# Fitting a helical minibinder to an Abi family protein

The surface covered by the binder lies toward the C-terminal end of the target, an Abi family protein from Gammaproteobacteria. It is mostly helical, with nonpolar patches set among polar and charged side chains. All structures and binding effects described here were computed, and none was measured.

Target sequence: MNWNDLERLFSPARLGRYSAARAGDTTKAALDYTYNLQLSEAMMPMLNVLEIALRNGIHTRLSALYGREDWWETWVADTNFNWQNKEVAYAKAKLNRRHEPQTPDKIIAELTFGFWSSLFNTQFQHVLWKDLRLVFTRCPKHQRKRHNISSALNQIRDLRNRVFHHEPLLWLTPTLIQQHSVGVMVINWLEPDLAVWLNTQDRLPTKWAEWNITSD

Starting design: EDEEEEEDRRDFLRFLRILFNQAFRMLDVTRELGGTPTDKMIGDVLYNFLIYFSIFLESSESR

Computed backbone of the complex, before any changes:
């Protein structure tokens, strides 16, 4: 498949960054596009593992804090949680359209990574942080600061959104491999055995090296 | 206190072992493809090591 076919099928707007990065060398631009697809695929295990482990850790801690598994229901009258209440309402509407029960487990599964990461924002520092810091049991106490955790999670959220929207990953600052390492670090803060296990499944480093060598 | 610092040290070394393992796999792929590590690849590895080592040193010192 040549470059003209790619532009016709995926649009010039989508592919323009790749041709510009190679000064019009369409053979190299097509190769870069292919590696971006493979790098996007390779990012999924880290992103998926992190999101599930974070979600379950937060759910456990908030269930304990509020004494109920549907802890978000305690926020309904609190304007400090207006955005979170809207996200829960949206999740419930999705379940209703699919004729699925609105159990706590199903609602949790519909909430986005952004919902979970938002609970570490400054506005919840005095309400939630004391309990949510316990999600990161293996983060050294001196590093386990709300702003450090929030910053790492927000970077991962932005990276996740970029991957899922099929945006270019090749020319990021910090680089893709550096941002991936932040994700691995957060997984290590949650559970080191999980980070070790993920490493056996993680093809991102070798694919990144492959691209760097072949793209010269 | 001493147990907490030792656990933190073990967790840091475990994370570093993951980063070293990744770096060695990157070198293996480079060799299989007939190339040499690029300055960018070396920089990425060193940058990650320096960043995380600095974070560990700050958390290990009470000053």
């Amino acid at each position: 498949m040549n470059w003209n076919d790619l532009e016709r099928l995926f649009s010039p707007a989508r592919l323009g960054r790749y041709s510009a990065a190679r000064a019009g060398d369409t053979t190299k631009a097509a190769l870069d596009y292919t590696y971006n697809l493979q790098l996007s695929e390779a990012m999924m295990p880290m992103l998926n593992v992190l999101e599930i482990a974070l979600r379950n850790g937060i759910h456990t801690r908030l269930s304990a804090l509020y004494g109920r598994e549907d802890w978000w229901e305690t926020w309904v009258a609190d304007t400090n949680f207006n955005w979170q209440n809207k996200e829960v309402a949206y999740a419930k509407a999705k379940l209703n359209r699919r004729h699925e029960p609105q159990t706590p487990d199903k609602i949790i599964a519909e909430l986005t990574f952004g919902f979970w990461s938002s609970l570490f924002n400054t506005q919840f520092q005095h309400v939630l942080w004391k309990d949510l810091r316990l999600v990161f049991t293996r983060c050294p106490k001196h590093q386990r600061k709300r702003h450090n955790i929030s910053s790492a999670l927000n970077q991962i959220r932005d990276l996740r959104n970029r991957v899922f929207h099929h945006e270019p990953l090749l020319w990021l600052t910090p680089t893709l491999i550096q941002q991936h390492s932040v994700g691995v670090m957060v997984i290590n803060w949650l559970e080191p055995d999980l980070a070790v296990w993920l490493n056996t499944q993680d093809r991102l480093p070798t694919k990144w090296a492959e691209w760097n060598i072949t793209s010269d | 206190e001493d147990e907490e610092e030792e656990e933190d040290r073990r967790d840091f070394l475990r994370f570093l072992r993951i980063l070293f393992n990744q770096a060695f796999r990157m070198l293996d792929v480079t060799r299989e493809l007939g190339g040499t590590p690029t300055d960018k690849m070396i920089g990425d590895v060193l940058y990650n090591f320096l960043i995380y080592f600095s974070i560990f040193l700050e958390s290990s010192e009470s000053r």

The binder's 63 residues formed two helices joined by a loop, and every higher residue number below belongs to the target. Helix 1 ran from the region around R138, across M185 and N199, to I213. Helix 2 returned past Q178 and S181 to Q143. Each variant was compared with the template, meaning the best design up to that point.

## The start and middle of helix 1

E7->L + L46->I was predicted to bind more tightly than the starting design and became the template. E7 had formed a salt bridge with the target's R138, whereas leucine found no lasting partner, and position 46 made no steady contact in either form. Nearby, the binder's E4 let go of K141, D8 gained a hydrogen bond to the K141 backbone, and F12 settled against P140 and Q143. This rearrangement may have helped, but neither change can be credited alone.

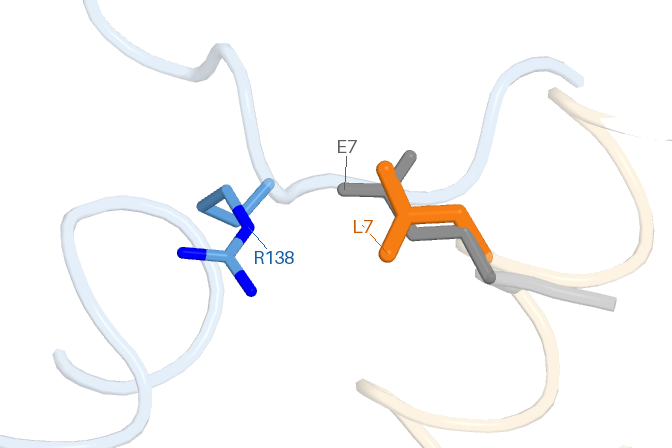
E7->L beside the target's R138, with the old side chain in gray, the new one in orange and target residues in blue. Only one of the repeated predictions is pictured each time, with dashes for its possible hydrogen bonds; the text goes by what most predictions agree on, which may be fewer bonds.

F15->L + I18->V underperformed in silico and was dropped. F15 had spanned V184, M185 and N188, of which leucine reached only N188. Valine kept I18's contacts with V196 and N199 but lost A195. Both changes shortened a hydrophobic side chain, probably leaving this largely nonpolar patch less well covered.

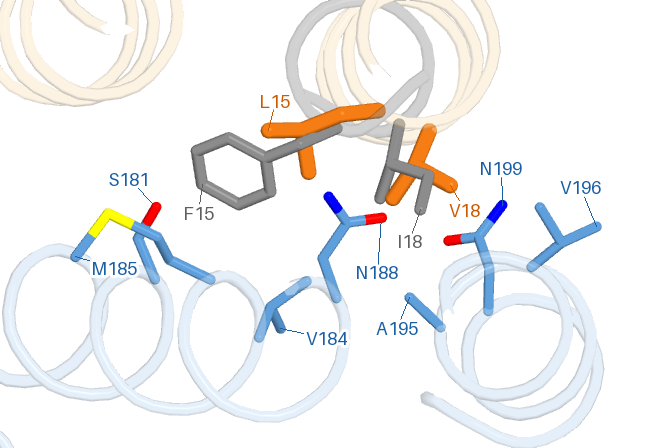
I18->V and F15->L, with target residues including V184, M185, N188, A195, V196 and N199.

N21->S + R25->T was predicted to be neutral, so the template stayed. Serine preserved the hydrogen bond to N199. Threonine gave up R25's hydrogen bonds to N199 and the D202 backbone and leaned against P205 instead. Those bonds were apparently dispensable here, or were offset by new contacts such as the binder's V29 meeting A209.

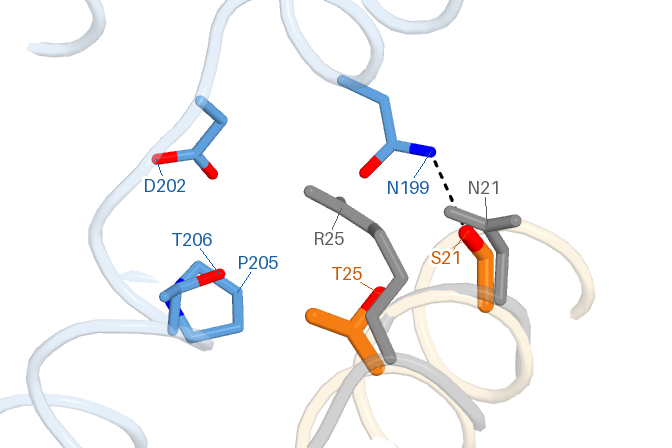
R25->T and N21->S near the target's N199, D202, P205 and T206.

R25->T + G35->R was predicted to be strongly deleterious and was discarded. The binder could not be placed reliably, so its new contacts were unknown. Since R25->T had been tolerated alongside N21->S, suspicion fell on G35->R. G35 had no steady target contact, but it sat in the connecting loop, which may need the backbone angles that glycine allows.

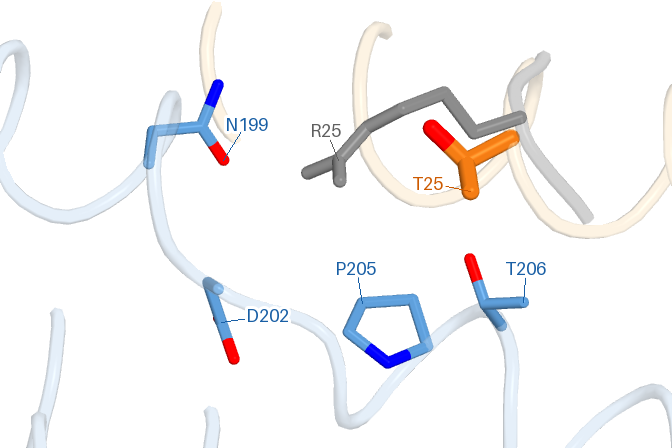
R25->T with the target's N199, D202, P205 and T206.

## The two helices along the central surface

With Y52->T + S59->N, the binder was predicted to bind more weakly, and the template was kept. Y52 had rested against S181 and M185 and hydrogen-bonded to the V182 backbone, while the much shorter threonine made no steady contact. Position 59 went from grazing H142 to lying against both P140 and H142. The lost reach at position 52 was the likelier cause, although the binder's D8 and F12 also lost contacts.

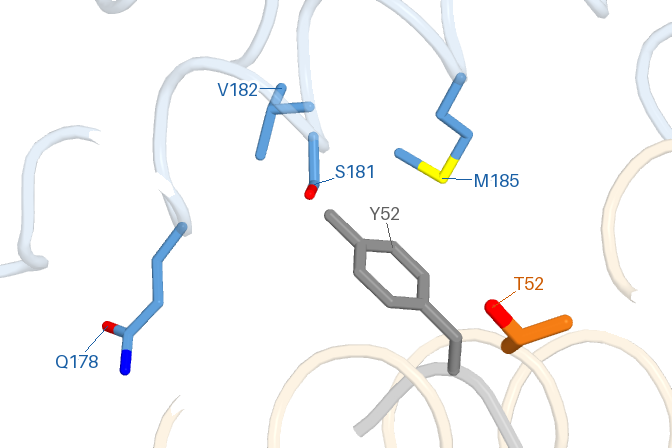
Y52->T facing the target's Q178, S181, V182 and M185.

F15->L + D44->K underperformed by a wide margin in silico and was set aside. No dependable binding arrangement emerged. In the template, F15 had covered V184, M185 and N188, and D44 had sat against I177. The lysine reversed a charge and lengthened a side chain at the interface, which may have compounded a poorer fit at position 15.

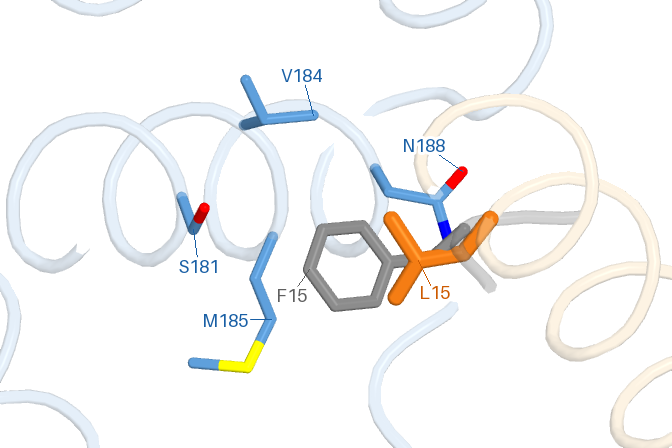
F15->L with the target's S181, V184, M185 and N188.

Q22->G + E58->S was predicted to be deleterious and was not retained. Q22 had hydrogen-bonded to N199 and lain against P205, which glycine only brushed. Position 58 had no steady partner before or after. Removing the glutamine side chain plausibly explained the result, and glycine also tends to destabilize a helix.

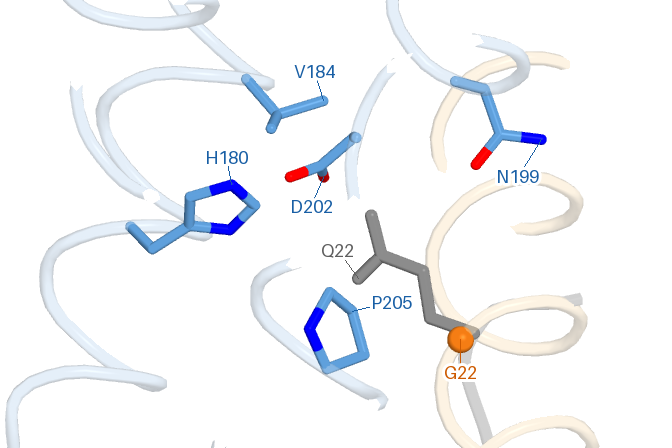
Q22->G among the target's H180, V184, N199, D202 and P205.

## The patch around R138 and Q143

L7->R + I55->Q outperformed the template in silico and replaced it. Where leucine had made no steady contact, R7 hydrogen-bonded to the T137 backbone and lay along R138, despite their like charges. On helix 2, Q55 turned a simple contact with Q143 into a hydrogen bond. Both side chains seemed suited to this polar region, though their contributions were not separated. The earlier gains at the binder's D8 and F12 disappeared.

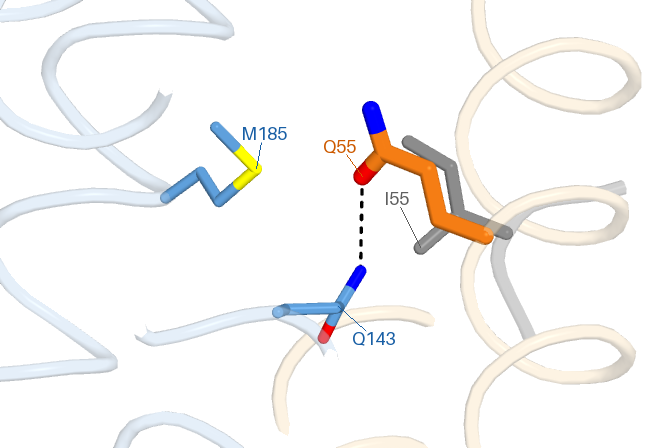
I55->Q next to the target's Q143 and M185.

## The stretch from P205 to I213 and the flanks of helix 2

M26->F + Q55->L was predicted to bind far more weakly and was rejected. M26 had touched both P205 and A209, but phenylalanine kept only A209, and the binder's N21 lost its hydrogen bond to N199. L55 could not hydrogen-bond to Q143 and merely skimmed it and M185. A rigid ring may fit less well than flexible methionine, but either change could have contributed.

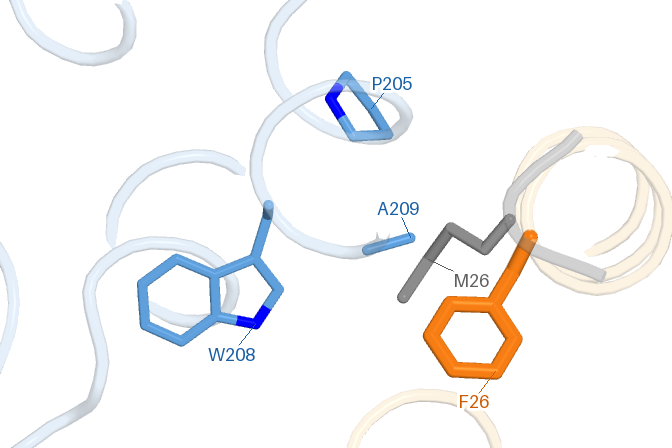
M26->F against the target's P205, W208 and A209.

L33->I + E61->S made no appreciable difference in silico, leaving the template in place. Isoleucine met E210 and I213 just as leucine had, and position 61 had no steady contact with either side chain. Position 33 appeared to accept either branched hydrophobic shape.

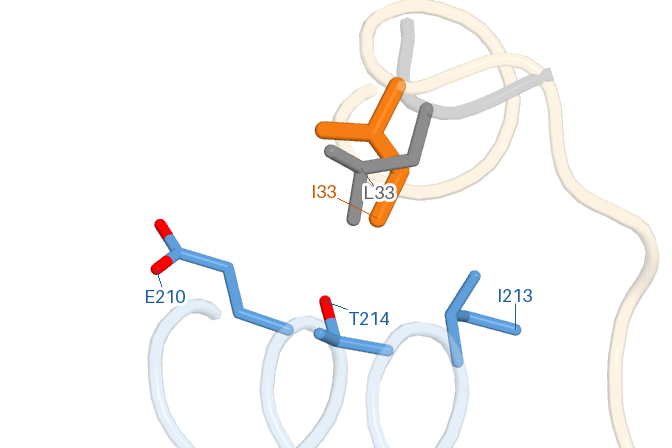
L33->I beside the target's E210, I213 and T214.

For M26->L + Y47->S, much weaker binding was predicted, and neither change was kept. Like phenylalanine, leucine held A209 but lost P205, and the N21 bond to N199 vanished again. Serine retained little of Y47's contact with Q178, while the binder's D44 lost a hydrogen bond to W208. The repeated pattern suggested that methionine's unbranched chain helps seat helix 1, although position 26 was never changed alone.

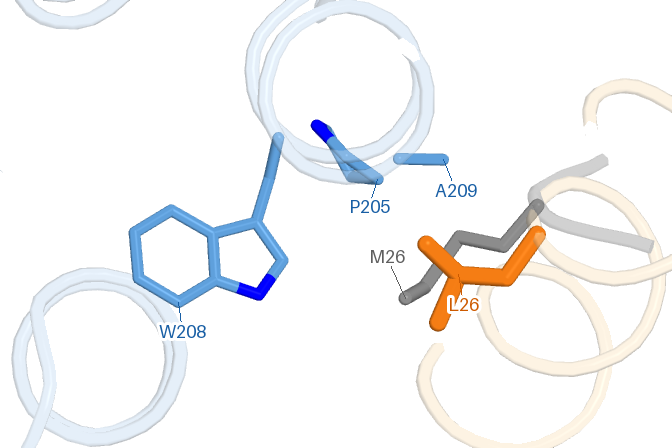
M26->L with the target's P205, W208 and A209.

Y52->L + E61->R was predicted to be neutral and was not adopted. Leucine lost tyrosine's hydrogen bonds to the S181 and V182 backbone but stayed against M185, and R61 found no steady partner. Some contacts of the binder's D44 and Q55 lapsed, while D8 and F56 gained others. Compared with the threonine result, this suggested that reaching M185 mattered more than the tyrosine hydroxyl.

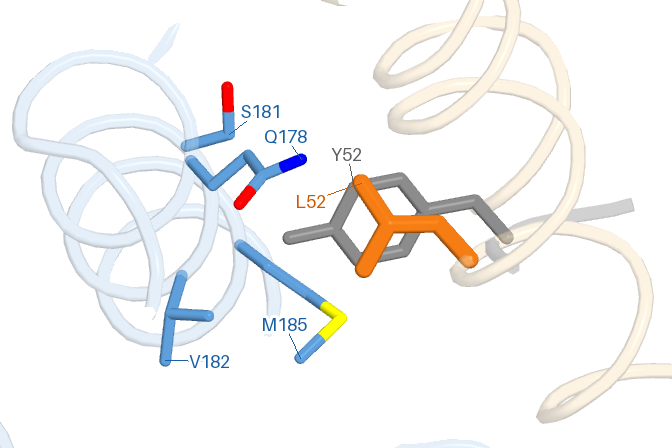
Y52->L near the target's Q178, S181, V182 and M185.

## The binder's ends and the region around its loop

E4->L + P37->F was predicted to be strongly deleterious, and the template stood. The variant had no trustworthy placement on the target. E4 had only grazed K141, and P37 had only grazed I213, so lost contacts hardly explained the result. Proline may have shaped the loop, or removing an acidic residue may have weakened attraction to the basic patch around K141.

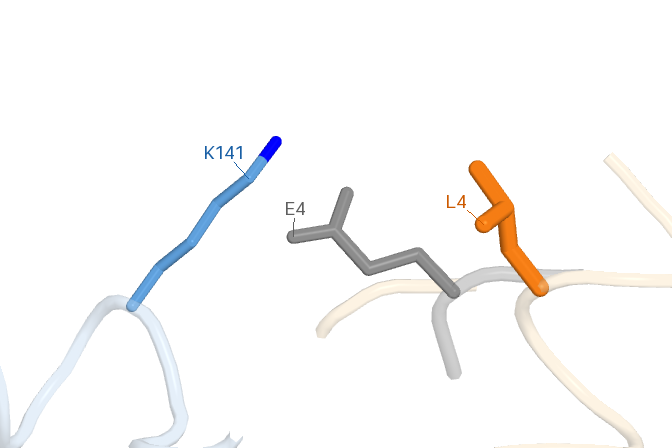
E4->L beside the target's K141.

M41->L + Y52->T underperformed in silico and was not carried forward. Leucine kept M41's contacts with A209 and N212 but fell short of I213. T52 again made no steady contact, and the binder's Q55 lost its bond to Q143. A second setback with threonine strengthened the case against it and left the effect of M41->L uncertain.

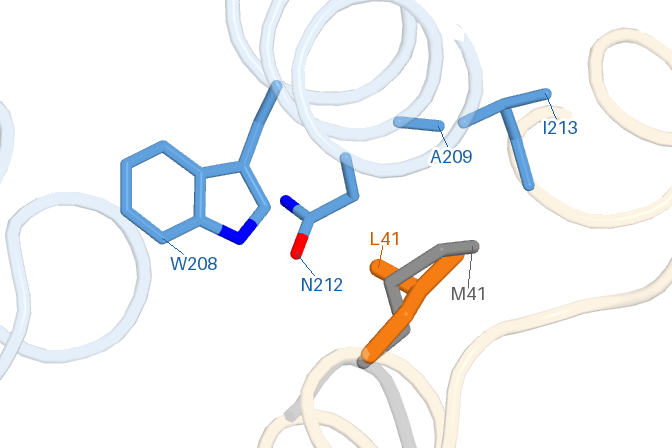
M41->L among the target's W208, A209, N212 and I213.

V29->T + S59->N was predicted to be beneficial and became the template. Threonine, close to valine in shape, stayed against A209 and E210 but lost T206. S59 had only brushed P140 and H142, whereas N59 lay against Q143 and hydrogen-bonded to it. That bond was a plausible source of the gain, though the changes were not isolated. S59->N had earlier appeared in a variant with weaker predicted binding, but there it accompanied Y52->T and did not bond to Q143.

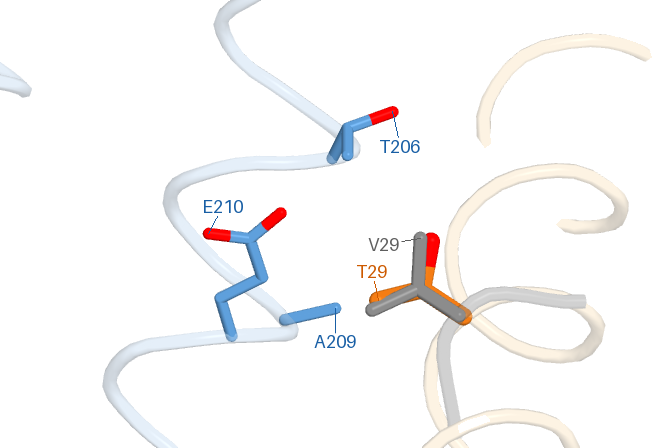
V29->T with the target's T206, A209 and E210.

## What the predictions favor on this surface

The best design overall carried E7->R + V29->T + L46->I + I55->Q + S59->N. It was predicted to bind far more tightly than the starting design, and its interface was modelled with confidence.

Final design: EDEEEERDRRDFLRFLRILFNQAFRMLDTTRELGGTPTDKMIGDVIYNFLIYFSQFLENSESR

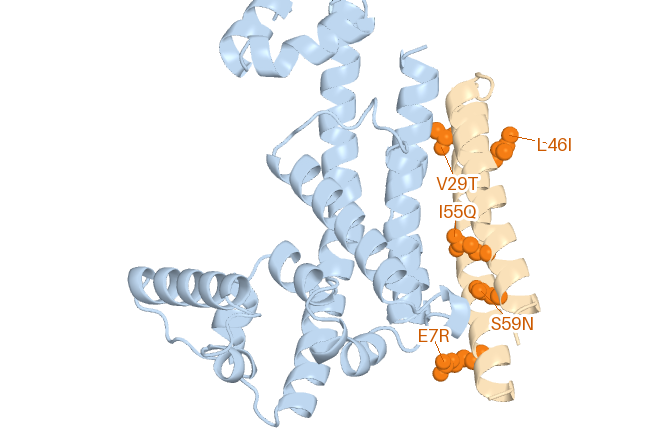
The whole final complex, with the target in pale blue, the binder in pale orange and side chains that differ from the start as orange spheres.

Since every variant combined two changes, preferences at single positions remain inferences. The predictions favor substantial hydrophobic side chains through the middle of the interface: F15 over V184 and M185, I18 over A195 and V196, and M26 across P205 and A209. Position 52 appears to need enough reach to meet M185, which tyrosine and leucine both supplied. Toward I213, M41 is worth keeping, and position 33 accepted leucine or isoleucine.

Around that core, the predictions favor polar partners: R7 at the T137 backbone, Q55 and N59 at Q143, and D44 at T175, Q178 and W208. Q22 beside P205 and Y47 against Q178 are best retained. The salt bridges from D11 to R138 and from R14 to D193 were present at both start and finish, but were never tested. Positions 21, 25 and 61 looked more tolerant.

The predictions argue against shrinking positions 15 and 18 together, replacing M26 with leucine or phenylalanine, and placing glycine at 22, lysine at 44 or threonine at 52. They also call for caution with the loop's G35 and P37, which hardly met the target, yet whose replacement each time accompanied a large predicted loss.